The target is a bacterial transcriptional regulator of the Spx/MgsR family. The site of interest covers a loop and the helix that follows it, along with a few nearby charged side chains. The binder is a nanobody, numbered sequentially along its chain rather than by an antibody scheme.

Target sequence: MGERIEFYWLPHCTTCQKAALFLEERGIALEQRRDLKMEPLTRAEVERLARLVGGARELFSKRARKYRALGLDKRELSDDEMLRLMAEEYTFIKRPVLIIGERAIAGFTPKAYERFLQR

Starting nanobody: QVQLVESGGGLVQAGGSLRLSCAASGRTSGISIMGWFRQAPGKEREFVAVVSWRLGSTDYAHSVKGRFTISRDNAKNTVYLQMNSLKPEDTAVYYCAVLDLSGDDDGPLYWGQGTQVTVSS

The predicted pose of the binder on its target:
Amino acid sequence: MGERIEFYWLPHCTTCQKAALFLEERGIALEQRRDLKMEPLTRAEVERLARLVGGARELFSKRARKYRALGLDKRELSDDEMLRLMAEEYTFIKRPVLIIGERAIAGFTPKAYERFLQR
Amino acid sequence: QVQLVESGGGLVQAGGSLRLSCAASGRTSGISIMGWFRQAPGKEREFVAVVSWRLGSTDYAHSVKGRFTISRDNAKNTVYLQMNSLKPEDTAVYYCAVLDLSGDDDGPLYWGQGTQVTVSS
């Protein structure tokens, strides 16, 4: 594998470990990993990830407890609001984010990863 | 619904070995991933190793890769951590964890009580 691989994750997150194990089973080494809690992303880094995955909405997680606690589920969020929230609070970032070269995917299912890796 | 009991911790000299065990009981039919985390004094709990229950595939923290081996015994609902070439930096409380039952997306669903590992120089 000659392409650069980036992996943004939480090591204790079940979905993140499922993704890591899936890649290990297929011989794909995750040599460089970014822990989103221990090394929070800057606004610019969030914007880059959002562009690569296809937009702020594709990167944004509605599973964060603060999503409902702040009433965000009751209104439409702009892209700028989502980017700001993700930069302020890592739990708003969908996990994991896998980047291979210039292609990226947020979240994990086996089917989505199979399709992603075949391209 | 799942209880985790660790054993095998202790005091060992640098370069030595220890084998940790974690037995799961209760409603274990949904277990998919088990593993080990550790917490040194004054530090946050950190990932050490996990194993997929069904397939046996593993993932390791970089700092332990090549020195530690995780394995499982499905018949006994038990996961093991073989720790070789121990260093003082491995000194921590080691926690067993279950990651793949329904629950919060922020971490493992169940933790054990922890077992102390102390590596003297």
């Amino acid at each position: 594998m000659g392409e650069r691989i980036e992996f943004y994750w939480l090591p204790h997150c079940t979905t993140c470990q499922k993704a890591a194990l899936f890649l290990e089973e297929r011989g794909i080494a995750l040599e460089q990993r970014r822990d989103l809690k221990m090394e929070p992303l800057t606004r610019a880094e969030v914007e880059r990830l959002a562009r690569l995955v296809g937009g702020a909405r594709e990167l944004f997680s509605k599973r964060a407890r603060k999503y409902r606690a702040l009433g965000l589920d009751k209104r439409e969020l702009s892209d700028d609001e989502m980017l700001r929230l993700m930069a302020e609070e890592y739990t708003f970032i969908k996990r994991p984010v896998l980047i291979i070269g210039e292609r990226a995917i947020a979240g994990f299912t086996p089917k989505a990863y199979e399709r992603f890796l075949q391209r | 619904q799942v209880q985790l009991v660790e054993s095998g911790g202790g005091l060992v000299q640098a370069g030595g070995s220890l084998r940790l065990s974690c037995a799961a009981s209760g409603r274990t039919s949904g277990i998919s991933i088990m593993g080990w985390f550790r917490q040194a004094p004054g530090k946050e709990r950190e990932f050490v190793a996990v194993v997929s229950w069904r397939l046996g595939s593993t993932d390791y923290a970089h700092s332990v890769k090549g020195r530690f081996t995780i394995s499982r015994d499905n018949a006994k609902n038990t996961v093991y951590l073989q720790m070789n070439s121990l260093k003082p930096e491995d000194t921590a409380v080691y926690y067993c964890a279950v990651l793949d039952l329904s629950g919060d997306d922020d971490g493992p669903l169940y933790w054990g009580q922890g077992t102390q590992v102390t590596v003297s120089s």

At the start, the nanobody packs against the target's Trp9, Pro11, His12, Thr14, Gln17, Lys18 and Leu21, and its acidic residues pair with the target's Arg33, Lys37 and Arg63. Every structure and binding outcome here is computed, not measured. Each variant is compared with the parent sequence, meaning the best design up to that point.

## Position 50 in CDR2

With isoleucine in place of Val50, binding is predicted to weaken sharply. The valine packs against the target's Gln17, whereas the variant has no reliable bound arrangement. Isoleucine is only one carbon larger, so the fit here may be very close.

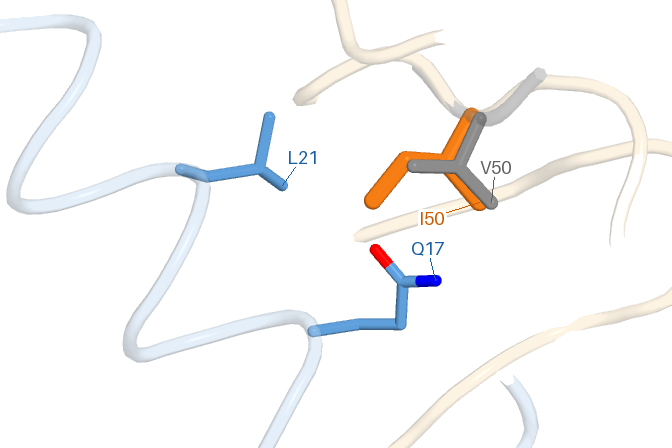
Isoleucine in place of Val50 near the target's Gln17 and Leu21, with the old side chain gray, the new one orange and target residues blue. In every panel, a dashed line is a polar contact in that particular model; the text goes by what most predictions agree on, which may be fewer bonds.

## Position 106 in CDR3

There is reason to expect that tyrosine in place of Asp106 leaves binding about the same. The aspartate only brushes the target's His12, Thr91 and Arg95, while the tyrosine rests against its Arg63. Aromatic rings pair well with arginine, but a new contact need not bring a net gain, and the parent sequence stays.

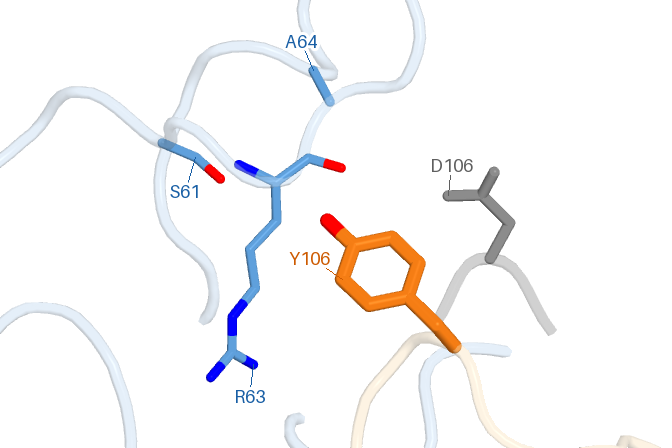
Tyrosine in place of Asp106, with the old binder overlaid on the new pose, near the target's Ser61, Arg63 and Ala64.

## Position 107 in CDR3

Threonine in place of Gly107 is a large predicted step back. The glycine hardly touches the target's His12, yet the variant cannot be placed on the target with confidence. Glycine permits backbone angles that a branched residue resists, which may matter for the shape of this loop.

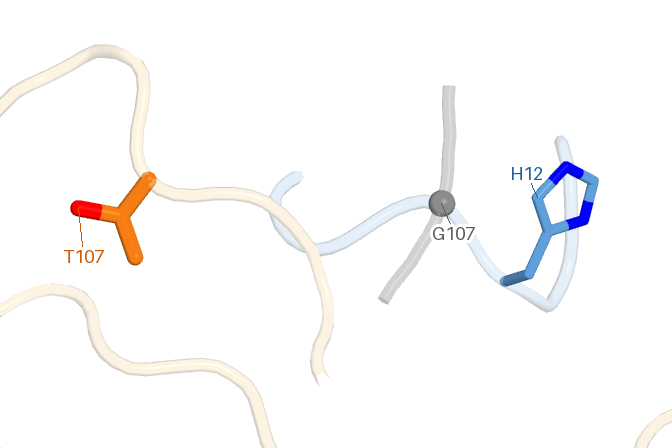
Threonine in place of Gly107, overlaid on the earlier design's pose beside the target's His12.

## Position 105 in CDR3

Glutamate in place of Asp105 leaves the modelled hold on the target much as it was. The aspartate's salt bridge with the target's Arg63 gives way to a faint touch on its Thr14, and the binder's Asp59 now lies near the like-charged target Glu24. Both changes look unfavorable, so the even result suggests that this salt bridge is dispensable. The edit is not adopted.

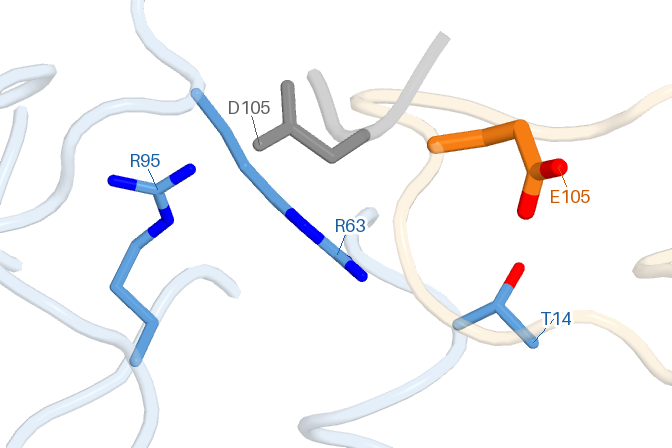
Glutamate in place of Asp105, with the target's Thr14, Arg63 and Arg95.

## Position 33 in CDR1

Predicted affinity falls steeply with phenylalanine in place of Ile33. The isoleucine lies against Gln17, Lys18 and Leu21 on the target's helix, and no dependable complex emerges for the variant. A flat, rigid ring is also hydrophobic, but probably has the wrong shape for this surface.

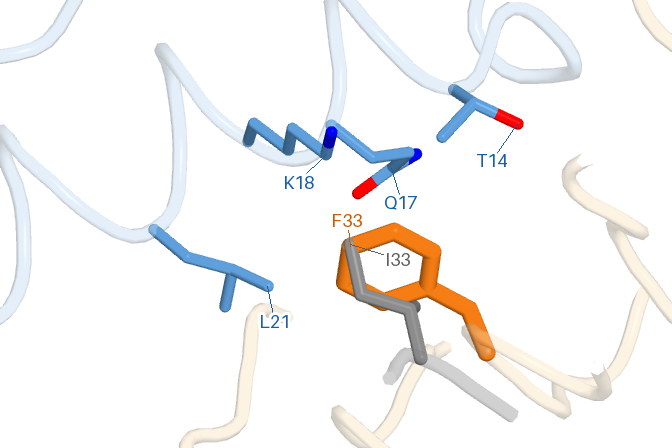
Phenylalanine in place of Ile33, with the target's Thr14, Gln17, Lys18 and Leu21.

## Position 99 in CDR3

For isoleucine in place of Leu99, the computed verdict is strongly detrimental. The leucine packs against the target's Thr14 and Gln17, while the variant's placement is uncertain. The two residues are isomers, so moving the branch closer to the backbone seems enough to spoil the fit.

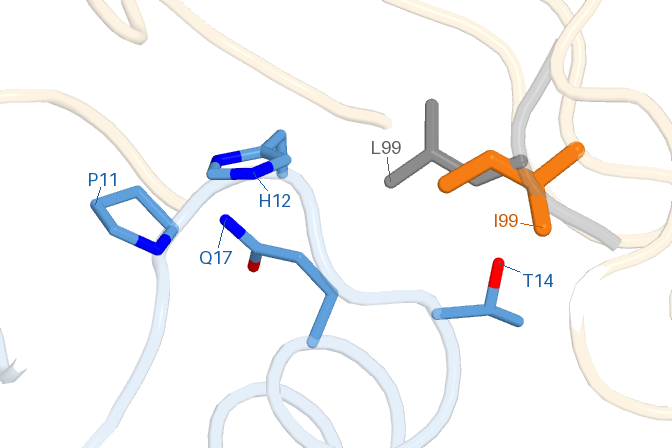
Isoleucine in place of Leu99, overlaid on the earlier design's pose near the target's Pro11, His12, Thr14 and Gln17.

## Position 32 in CDR1

With glutamate in place of Ser32, binding is predicted to strengthen. The serine has no lasting contact with the target, and the glutamate just reaches the target's Lys18. Opposite charges attract even without close packing, which may explain a gain from so light a touch. This variant becomes the parent sequence.

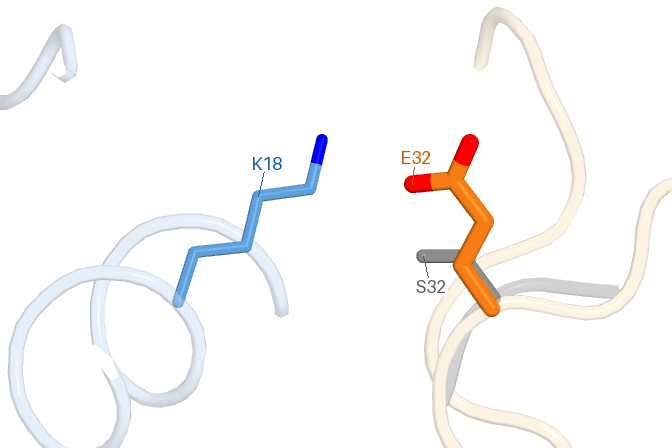
Glutamate in place of Ser32, beside the target's Lys18.

## Position 108 in CDR3

Phenylalanine in place of Pro108 is expected to make binding much weaker. The proline packs against the target's His12, and the variant finds no convincing way to sit on the target. The edit adds bulk and removes proline's restraint on the backbone, and either could disturb the loop.

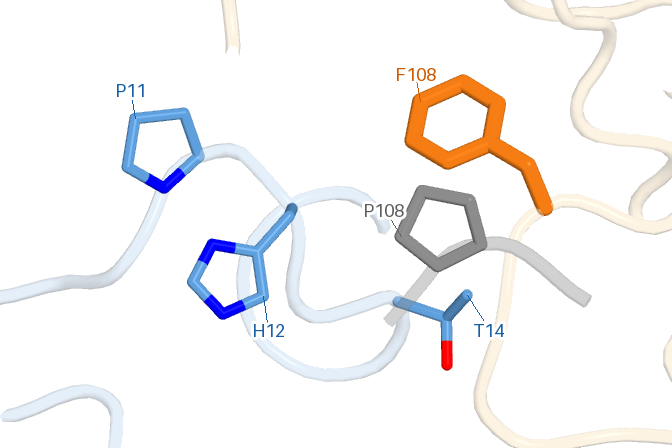
Phenylalanine in place of Pro108, with the target's Pro11, His12 and Thr14.

## Returning to position 107

Threonine in place of Gly107, now alongside Glu32, is a major predicted regression from the parent sequence. As before, the glycine only grazes the target's His12 and the variant lacks a trustworthy bound structure. The gain in CDR1 does not appear to offset the cost in CDR3.

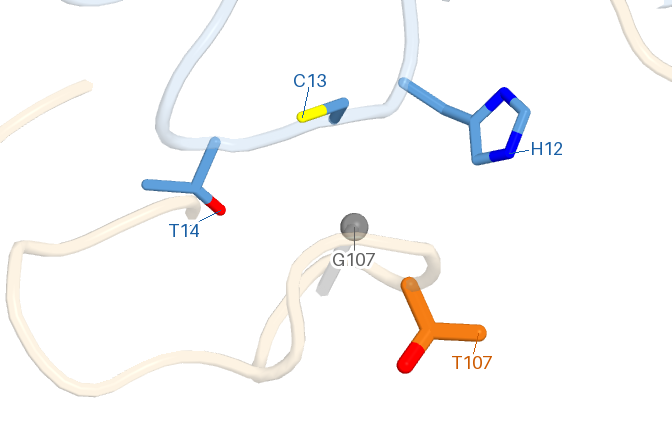
Threonine in place of Gly107, with the target's His12, Cys13 and Thr14.

## Returning to position 106

Leucine in place of Asp106 tightens the predicted hold on the target. In this parent sequence the aspartate makes no consistent contact, whereas the leucine packs against the target's Thr91, whose methyl group suits a nonpolar partner. Tyrosine, tried before Glu32 was present, met the target's Arg63 instead without benefit, so shape may count as well as hydrophobicity. The parent sequence now carries Glu32 and Leu106.

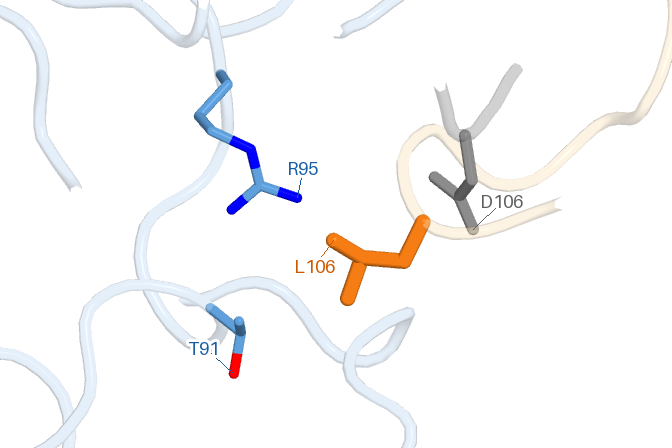
Leucine in place of Asp106, with the target's Thr91 and Arg95.

## Returning to position 33

Predicted affinity drops a long way with leucine in place of Ile33. The isoleucine now packs against the target's Gln17 and Leu21, and leucine keeps only the Leu21 contact. A salt bridge between the binder's Lys65 and the target's Glu24 also disappears. Together with the phenylalanine result, this points to a need for isoleucine's particular shape.

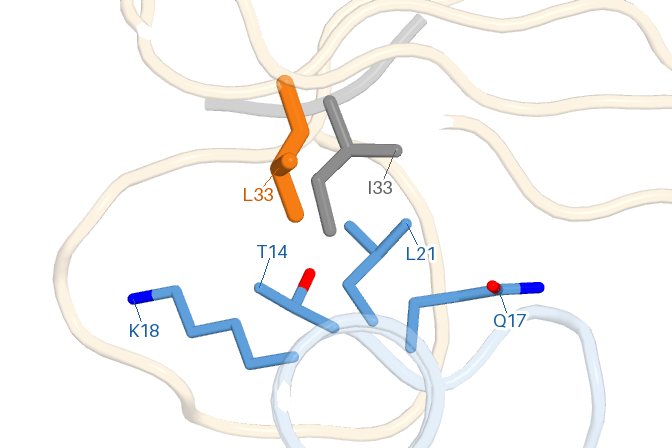
Leucine in place of Ile33, with the target's Thr14, Gln17, Lys18 and Leu21.

## Returning to position 108

Phenylalanine in place of Pro108, in the parent sequence with Leu106, is computed to be highly detrimental. The variant again has no well-defined position on the target. This time the proline has no persistent target contact to lose, which suggests that loop shape or crowding matters more than its earlier packing against the target's His12.

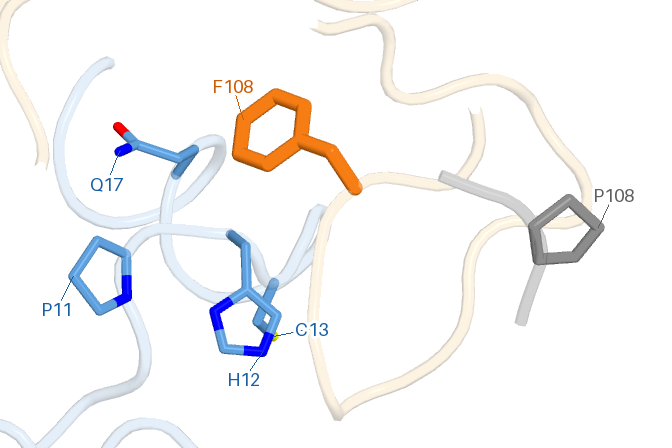
Phenylalanine in place of Pro108, overlaid on the earlier design's pose near the target's Pro11, His12, Cys13 and Gln17.

## Returning to position 50

With asparagine in place of Val50, modelled binding weakens greatly. The valine's packing against the target's Gln17 gives way to an unresolved binding arrangement. An amide could in principle hydrogen bond with glutamine, but this spot seems to prefer a compact nonpolar group.

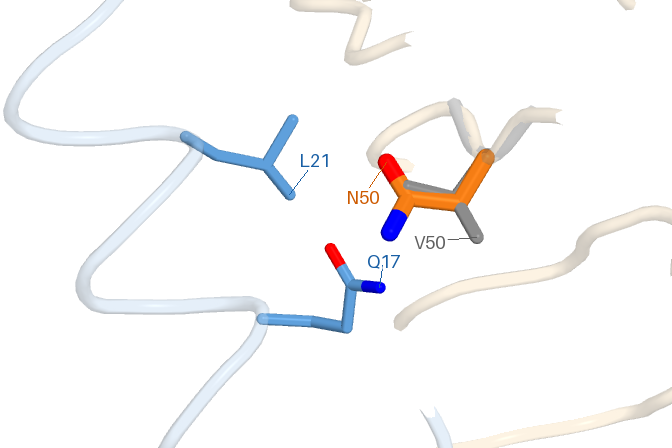
Asparagine in place of Val50, overlaid on the earlier design's pose near the target's Gln17 and Leu21.

## Position 57 in CDR2

There is reason to expect that arginine in place of Ser57 makes binding weaker. Both residues pack against the target's Glu25, and the serine's hydrogen bond to it becomes a salt bridge. That looks attractive, but immobilizing a long side chain and stripping water from its charge may cost more than the pairing returns. Serine stays.

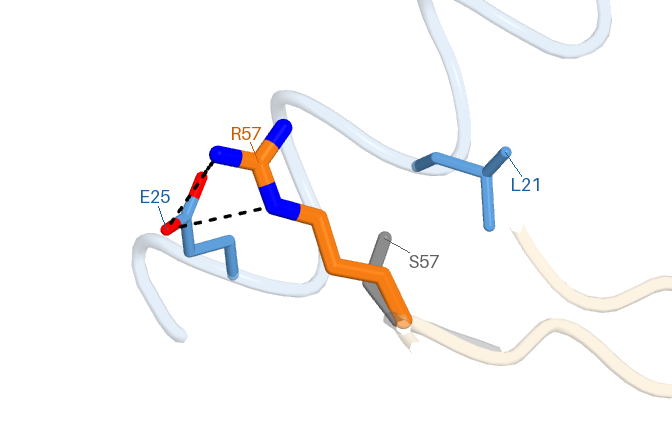
Arginine in place of Ser57, with the target's Leu21 and Glu25.

## Position 104 in CDR3

Glutamate in place of Asp104 is a predicted regression. Either acid only skims the target's Arg63, so the extra length gains nothing there. Elsewhere, the binder's Lys65 loses its salt bridge with the target's Glu24, hinting at a shift in how the nanobody sits.

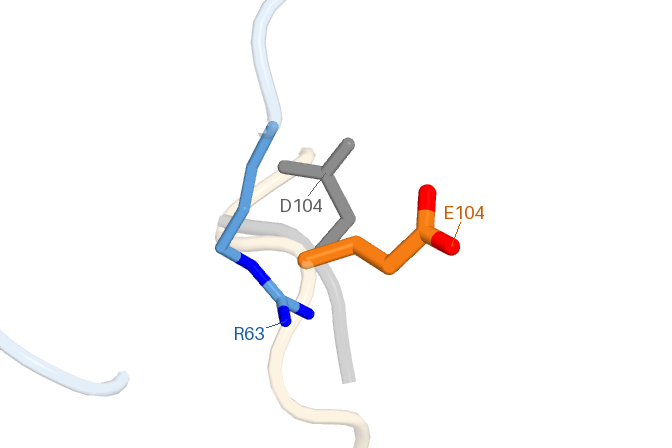
Glutamate in place of Asp104, beside the target's Arg63.

## Another residue at position 50

Tyrosine in place of Val50 leaves the predicted grip far looser. The valine rests on the target's Gln17, while no credible bound structure is found with the large ring. Isoleucine, asparagine and tyrosine all fare badly, consistent with a space that selects for both small size and nonpolar character.

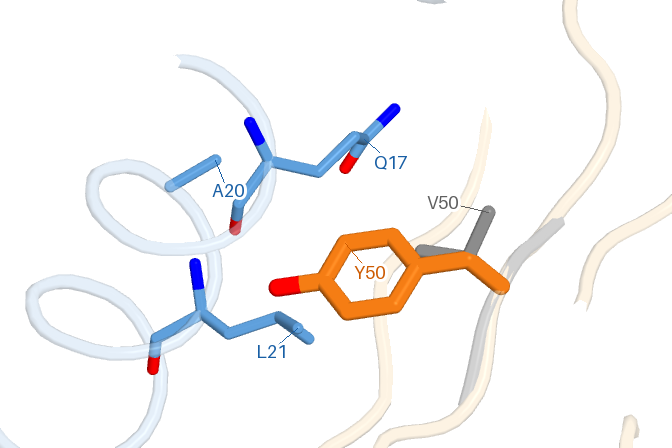
Tyrosine in place of Val50, overlaid on the earlier design's pose near the target's Gln17, Ala20 and Leu21.

## Returning to position 104

Predicted affinity goes down with leucine in place of Asp104. Contact with the target's Arg63 remains marginal, and the binder's Leu99 no longer packs against the target's Thr14. Since glutamate keeps the charge and also loses ground, aspartate's short polar side chain may help to arrange the loop. The local contacts alone do not explain either result.

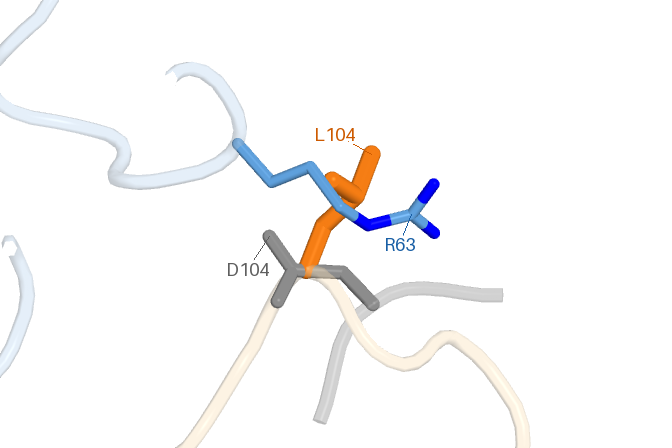
Leucine in place of Asp104, beside the target's Arg63.

## What the target wants from a binder

The best design overall has glutamate in place of Ser32 and leucine in place of Asp106. It is predicted to bind far better than the starting nanobody, and its modelled interface is moderately confident.

Final nanobody: QVQLVESGGGLVQAGGSLRLSCAASGRTSGIEIMGWFRQAPGKEREFVAVVSWRLGSTDYAHSVKGRFTISRDNAKNTVYLQMNSLKPEDTAVYYCAVLDLSGDDLGPLYWGQGTQVTVSS

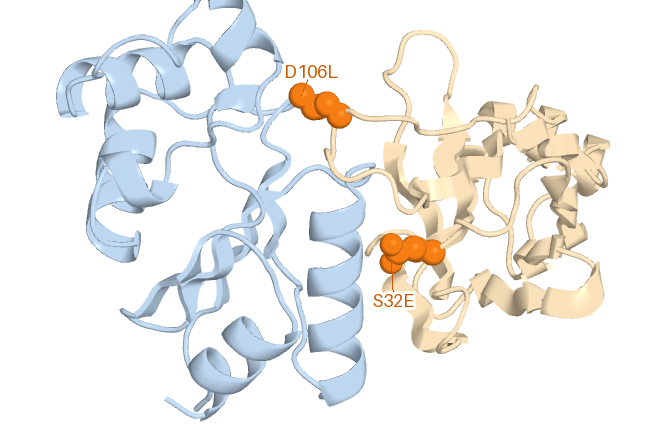
The whole final complex, with the target pale blue, the binder pale orange and the changed side chains, Glu32 and Leu106, as orange spheres.

The predictions favor keeping the closely fitted nonpolar center. The binder's Ile33, Val50 and Leu99 all pack against the target's Gln17, with Ile33 also reaching its Leu21 and Leu99 its His12 and Thr14. The framework residues Phe37 and Phe47, which were not varied, together cover the target's Trp9, Pro11 and His12.

Around that center, the predictions favor an acid at binder position 32, which forms a salt bridge with the target's Lys18 in the final model, and leucine at 106 against the target's Thr91. They also favor a small hydrogen-bonding serine at 57 facing the target's Glu25. The binder's Asp59 and Lys65 pair with the target's Arg33 and Glu24 respectively, and position 105 accepts either acid.

The edits to avoid, by these predictions, are changes of size or branching at binder positions 33, 50 and 99, a polar residue at 50, and arginine at 57. Asp104, Gly107 and Pro108 are also best kept, probably because they shape CDR3, even though they touch the target very little. Both predicted gains come from positions that had little or no target contact, where a new side chain can reach a suitable partner while leaving the center in place.